Side-chain substitutions in a nanobody designed against bleomycin resistance protein

The target was bleomycin resistance protein: MPKLGAVTPILRIFDVAKAHEFYLGFLGFEVRFQHRFDDNAPLYTGIARDGCELHLSEHHGDGSPGSHVRVEVADIAALHRELTAKKYRYARPGLEETPWGTREVTVDDPFGNRLTFSESTPAG

The starting nanobody, numbered sequentially rather than by an antibody scheme, was: EVQLVESGGGLVQPGRSLTLSCAASGFTSPPVSMGWYRQAPGKQRELVAAILFRYTKYADSVKGRFTISRDNAKNSIYLQMNSLRPEDTALYYCAAQGYRDLEEYWGQGTQVTVSS

This is the structural model for those sequences.
């Protein structure tokens, strides 16, 4: 019986330095692998933090700009404090409580991709 | 220990075919990418063909003549070389990009000689 597992989103990027500043410096991801077919080829890189793995790609045709991914988080308040303390100059994300029972932090990368980190609010 | 072992090289006449094989062993996780590179005497090593996930890239000089394939179950790649020419003469290397270790791994190479 087939069993689906974890998802690895592929997000389109256009500038490796800006991607590293946002995903590694701001969001705290670490590089798992990097690949170019040759020195001038587009970069394809895998990054991860805890159980969250993303791929970032300069390749034409990988992902559309404007992709939005949601990530489950344990202790969203701690994540919000961490991101606020880093003083990333292009974003000061807020902590939002939603009508459907989550607390969330949303950030936009430099390329039009959006990440929403979410934690369910305990029911009463 | 990671090992890449090439096989299938040899001496062939122009217009003939060869199939190269590369078996990878010792990886804790399957390599992210694998490919074939070649180096003729006095020249720089160049990409021949490589596979990264669904992406396949070929050097312009081999497009239409060479085909790379990957068997994930055997951790192996193959290079089908058709319509061989004397300028394809080179030492052919298998290479792989490791997962989580950021290392490139290389085989010892297999010689292909295309001559009358």

Every structure and outcome here reflects how a computational model saw the interface, and none was measured in a lab.

Step 1 was Ser33Tyr/Leu52Ile, and in terms of predicted binding it was a setback from the starting design. The binder's Ser33, in CDR1, had hydrogen bonded to target His35 and rested against it, while Leu52, in CDR2, had fitted against target His35, Phe37 and Tyr44. The variant could not be placed reliably on the target, so its contacts were unknown. A bulky ring or a differently branched hydrophobic side chain could each have disturbed the fit around His35, but this pairing could not separate them.

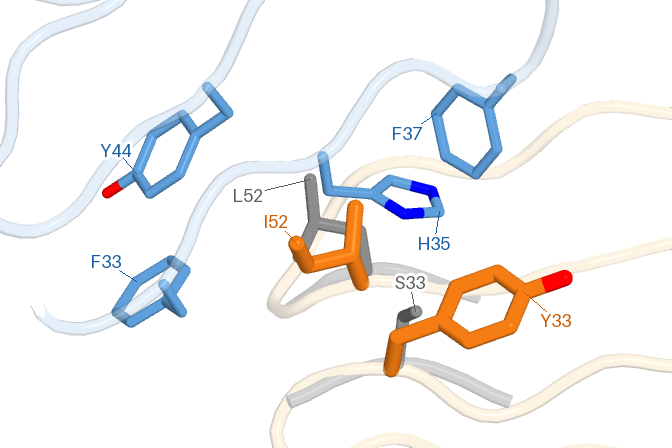
Ser33Tyr/Leu52Ile is shown with the old side chains in gray, the new ones in orange, and target Phe33, His35, Phe37 and Tyr44 in blue. Throughout, dashed lines are the polar contacts of just the one model drawn; only those that persist from model to model count as bonds in the text.

In step 2, Ser33Leu made the nanobody a poorer predicted binder than the starting design. No dependable binding pose emerged. Leucine is larger than serine and its side chain cannot hydrogen bond, so it would have given up the bond to target His35 and may have crowded that residue as well.

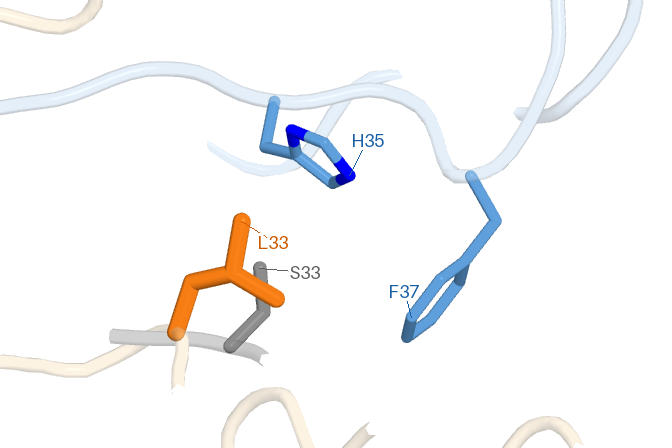
Ser33Leu is shown beside target His35 and Phe37.

Once Arg100Asn was in the sequence, in step 3, predicted affinity was higher. The binder's Arg100, in CDR3, had made a backbone-to-backbone hydrogen bond with target Arg32, a strand residue, but had also brought its positive charge close to that of Arg32. Asparagine kept the backbone bond and the packing, and added a side-chain hydrogen bond to Arg32. Replacing a repelling charge with a neutral polar partner probably explained the gain, and the substitution was carried forward.

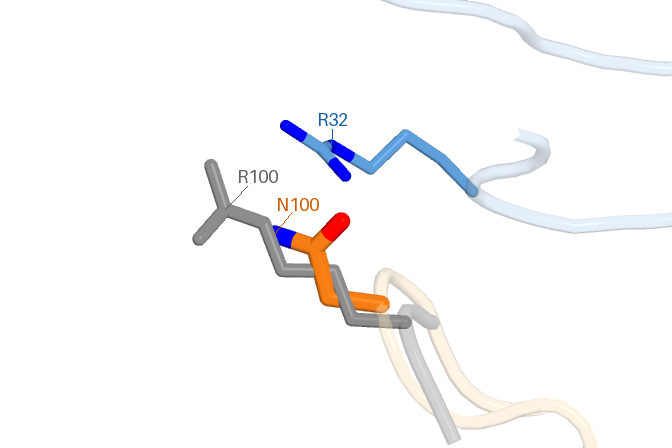
Arg100Asn is shown next to target Arg32.

Step 4, Lys57Phe, lost ground in modelled binding against the best design so far. Lys57, in CDR2, had lain against target Phe37, and in the starting design it had also formed a salt bridge with target Asp38. The phenylalanine variant had no trustworthy pose. A flexible, positive side chain may have suited this loop better than a rigid ring, since it offers both a hydrocarbon stem and a charged tip.

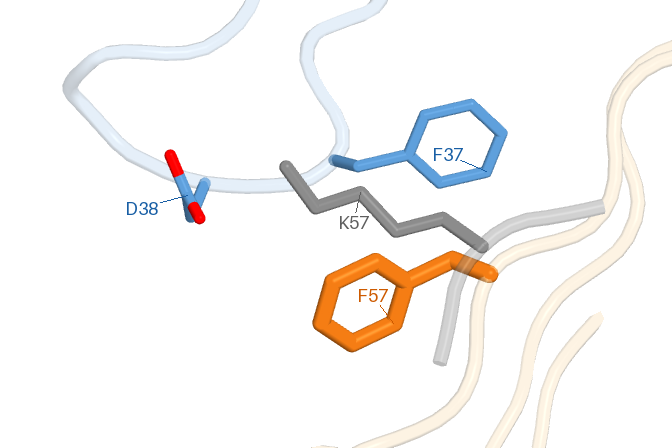
Lys57Phe is shown with target Phe37 and Asp38.

In step 5, Ser33Lys gave a far poorer predicted binder than the best design so far. The model could not settle on a complex. Lysine can donate hydrogen bonds, but its long, charged side chain was probably a bad substitute for serine's short reach to target His35.

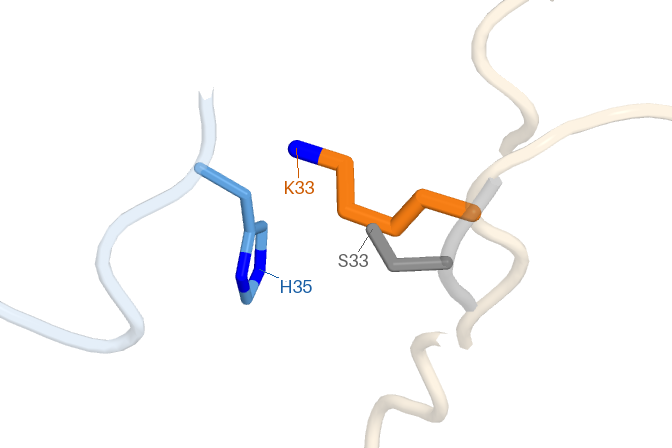
Ser33Lys is shown beside target His35.

With Val32Thr in place, in step 6, expected affinity was much lower. The binder's Val32, in CDR1, had sat against the ring of target Phe33, and the variant's placement was too uncertain to read. Threonine has nearly the shape of valine, with a hydroxyl in place of a methyl, which suggested that this contact needed to be nonpolar.

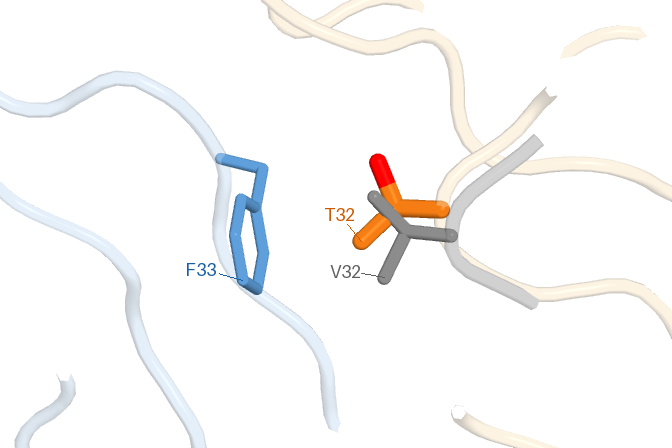
Val32Thr is shown next to target Phe33.

Step 7 tried Ser33Tyr alone, and its predicted binding fell short of the best design so far. Again there was no reliable pose, though tyrosine's hydroxyl likely lay too far out to replace serine's at target His35. The tyrosine was thus unfavorable without Leu52Ile, whose own effect remained unknown.

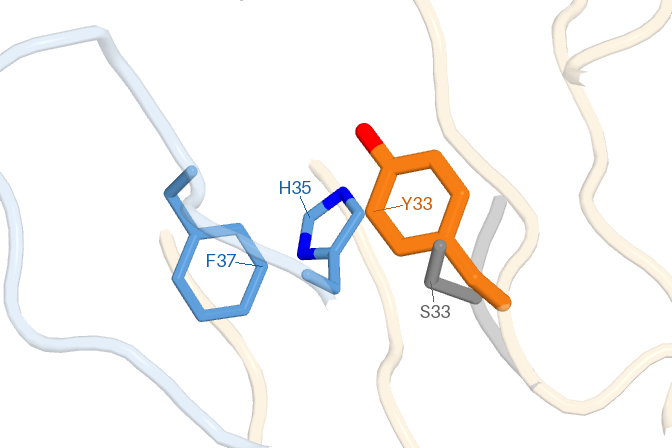
Ser33Tyr is shown with target His35 and Phe37.

In step 8, Leu52Thr/Tyr99Asn made the nanobody a much weaker predicted binder than the best design so far. Leu52 had touched target His35, Phe37 and Tyr44, while Tyr99, in CDR3, had leaned on target Phe33 and hydrogen bonded to target Glu53. The new contacts could not be determined. A smaller, polar threonine would plausibly cover the aromatic patch less well than leucine, but neither substitution was tested alone.

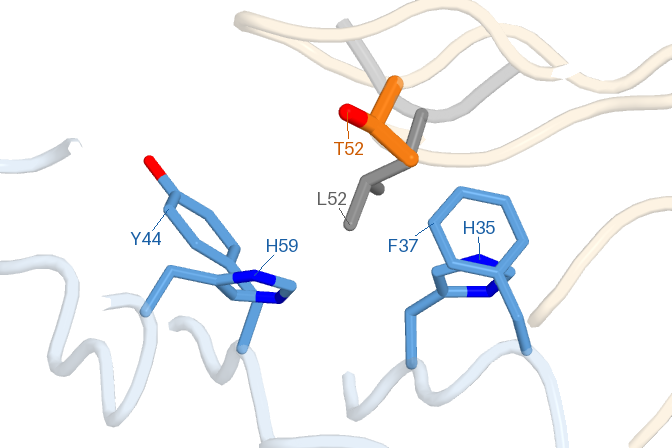
Leu52Thr is shown among target His35, Phe37, Tyr44 and His59.

Once Val32Trp was introduced, in step 9, computed affinity dropped sharply. Valine's contact with target Phe33 gave way to a complex that could not be modelled with confidence. Tryptophan is largely nonpolar but far bigger, so size appeared to matter here along with polarity.

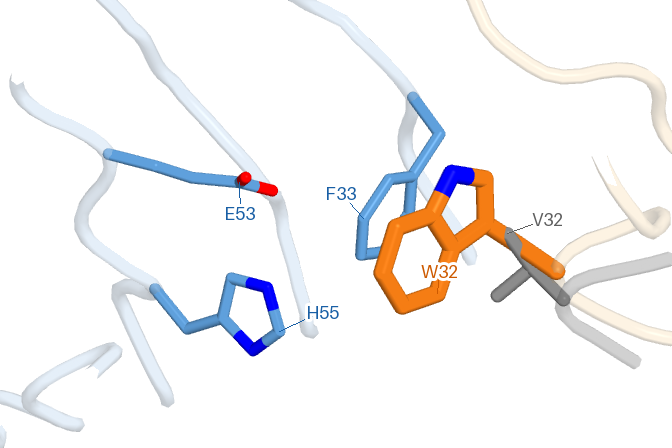
Val32Trp is shown with target Phe33, Glu53 and His55.

Step 10 was Tyr99Phe/Asp101Trp, a large setback in predicted binding from the best design so far. Phenylalanine lacks the hydroxyl through which Tyr99 had bonded to target Glu53. The binder's Asp101 had only grazed target Arg32, but tryptophan replaced its negative charge with considerable bulk. Without a credible pose, the loss could not be assigned to either change.

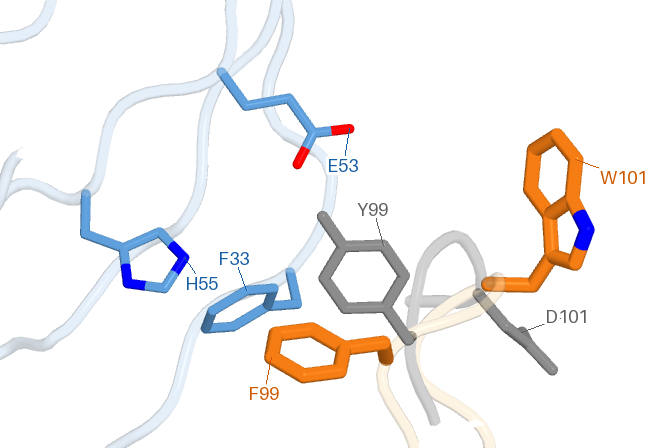
Tyr99Phe/Asp101Trp is shown with target Phe33, Glu53 and His55.

In step 11, Ser33Thr produced a poorer modelled binder than the best design so far. Threonine still touched target His35 but no longer hydrogen bonded to it, and the binder's framework Tyr37 lost its hydrogen bond to the backbone of target Phe37. Even an extra methyl seemed enough to shift the local fit. Every replacement tried for Ser33 was larger and fared worse, consistent with a tight space.

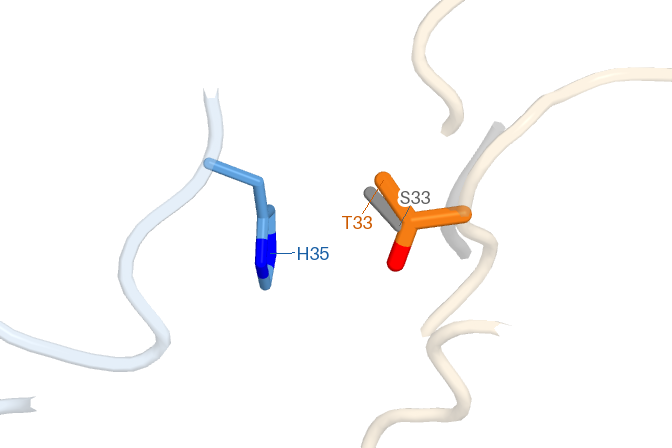
Ser33Thr is shown beside target His35.

With Tyr99Pro in the sequence, in step 12, predicted affinity was lower. Tyrosine's packing against target Phe33 and its bond to target Glu53 were replaced by glancing contact with target Arg32 and Phe33. The neighboring binder residue, Asn100, also lost its backbone hydrogen bond with Arg32. Proline restricts backbone geometry, so it may have pulled CDR3 out of line with the target strand.

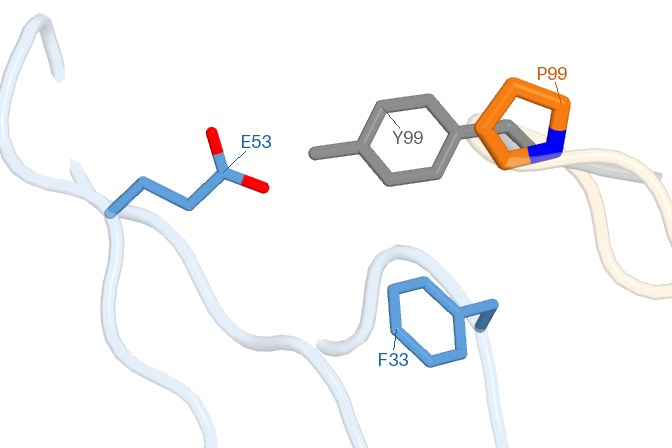
Tyr99Pro is shown with target Phe33 and Glu53.

Step 13, Tyr55His, was an improvement in predicted binding over the best design so far. The binder's Tyr55, in CDR2, had contacted target Phe37, Tyr44, His59 and Asp62, with a hydrogen bond to Asp62. Histidine kept all of this except the Tyr44 contact. The smaller, more polar ring may have suited the loop around Asp62, although the contacts alone did not explain the gain. It was kept alongside Arg100Asn.

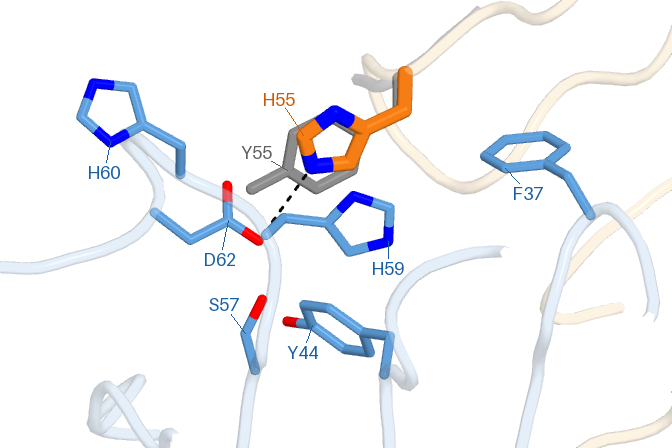
Tyr55His is shown among target Phe37, Tyr44, His59 and Asp62.

In step 14, Arg54His made the nanobody a better predicted binder than the best design so far. Arg54, in CDR2, had formed a salt bridge with target Asp62 in the starting design, but by now it had no consistent target contact. Histidine hydrogen bonded to Asp62, perhaps because a shorter, less flexible side chain held its donor in place more easily. This substitution was also carried forward.

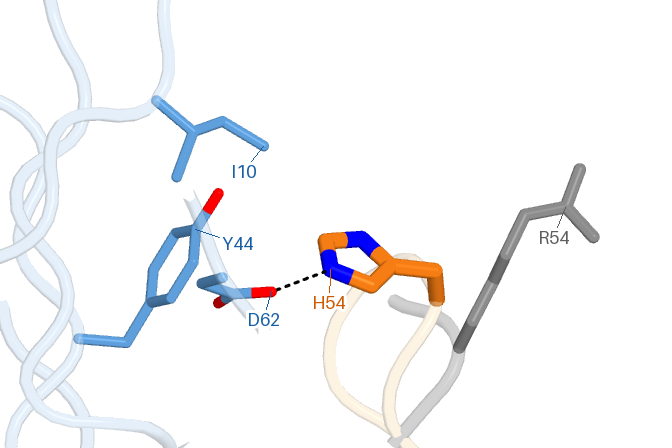
Arg54His is shown with target Ile10, Tyr44 and Asp62.

Once Tyr99Arg was in, at step 15, expected affinity was about unchanged, and the substitution was not kept. Tyrosine had been lying against target Arg32, Phe33 and Glu53 and hydrogen bonding to Glu53, whereas arginine only brushed Arg32 and Phe33. The tyrosine's contacts therefore looked dispensable, which supported a backbone explanation for the proline result.

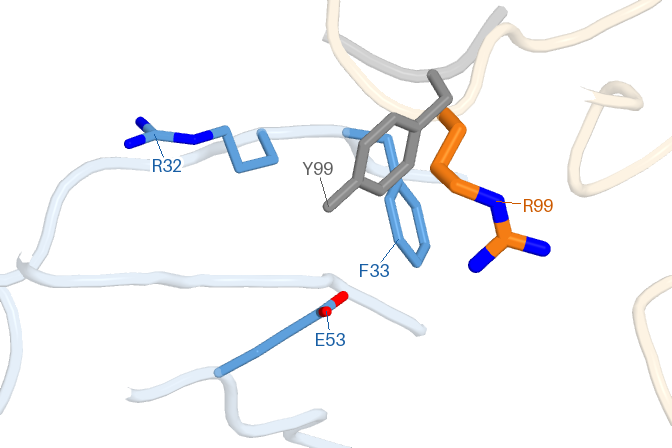
Tyr99Arg is shown with target Arg32, Phe33 and Glu53.

Step 16, Val32Phe, was a loss in computed binding relative to the best design so far. Phenylalanine kept the contact with target Phe33 and reached target His35, and the binder's Gln97 gained a hydrogen bond to the backbone of target Gln34. However, the backbone hydrogen bond with target Arg32, made at this stage by the binder's Asp101, disappeared. The larger ring may have displaced CDR3 at a cost that outweighed the added contacts.

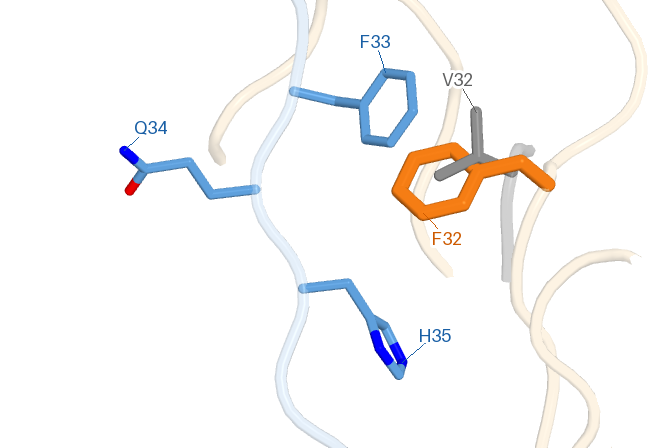
Val32Phe is shown beside target Phe33, Gln34 and His35.

In step 17, Tyr99Asp/Glu104Pro gave a better predicted binder than the best design so far, and both substitutions were kept. Aspartate gave up tyrosine's packing and its bond to target Glu53, only skimming target Arg32 and Phe33, and the binder's Leu102 lost contact with Phe33. Position 104, also in CDR3, had no lasting target contact before or after. The contacts did not account for the gain. A negative charge near Arg32 or a loop stiffened by proline might have helped, but neither was isolated.

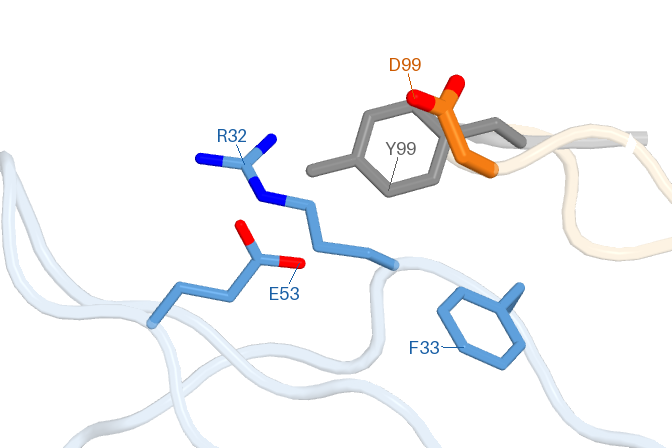
Tyr99Asp is shown with target Arg32, Phe33 and Glu53.

The best design overall carried Arg54His/Tyr55His/Tyr99Asp/Arg100Asn/Glu104Pro and was predicted to bind far better than the start, with a confidently modelled interface: EVQLVESGGGLVQPGRSLTLSCAASGFTSPPVSMGWYRQAPGKQRELVAAILFHHTKYADSVKGRFTISRDNAKNSIYLQMNSLRPEDTALYYCAAQGDNDLEPYWGQGTQVTVSS

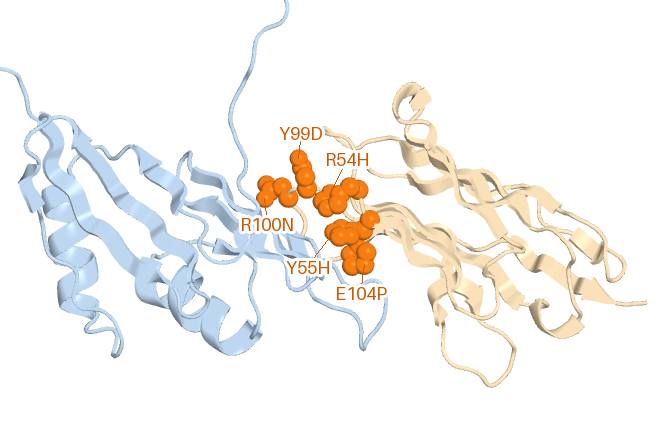
The whole final complex is shown with the target in pale blue, the binder in pale orange, and the side chains that differ from the start as orange spheres.

Taken together, the predictions favored a close fit over the target's aromatic residues. In CDR1, that meant a compact, nonpolar Val32 against target Phe33 and a small Ser33 hydrogen bonding to target His35. In CDR2, Ala50, Leu52 and Phe53 together covered target Phe33, His35, Phe37, Tyr44 and His55, while framework Tyr37 bonded to the backbone of target Phe37. None of these CDR2 or framework positions was varied alone, so their individual importance was less certain.

Around that patch, the predictions favored matched polar partners: histidines at binder positions 54 and 55 for target Asp62, lysine at 57 for target Phe37 and Asp38, and a neutral asparagine at 100 for target Arg32, supported by a CDR3 backbone hydrogen bond to the same residue. Position 99 did not appear to need an aromatic ring. The choices they disfavored were anything larger than serine at 33, polar or bulky side chains at 32, phenylalanine at 57, proline at 99, and a positive charge at 100 beside target Arg32.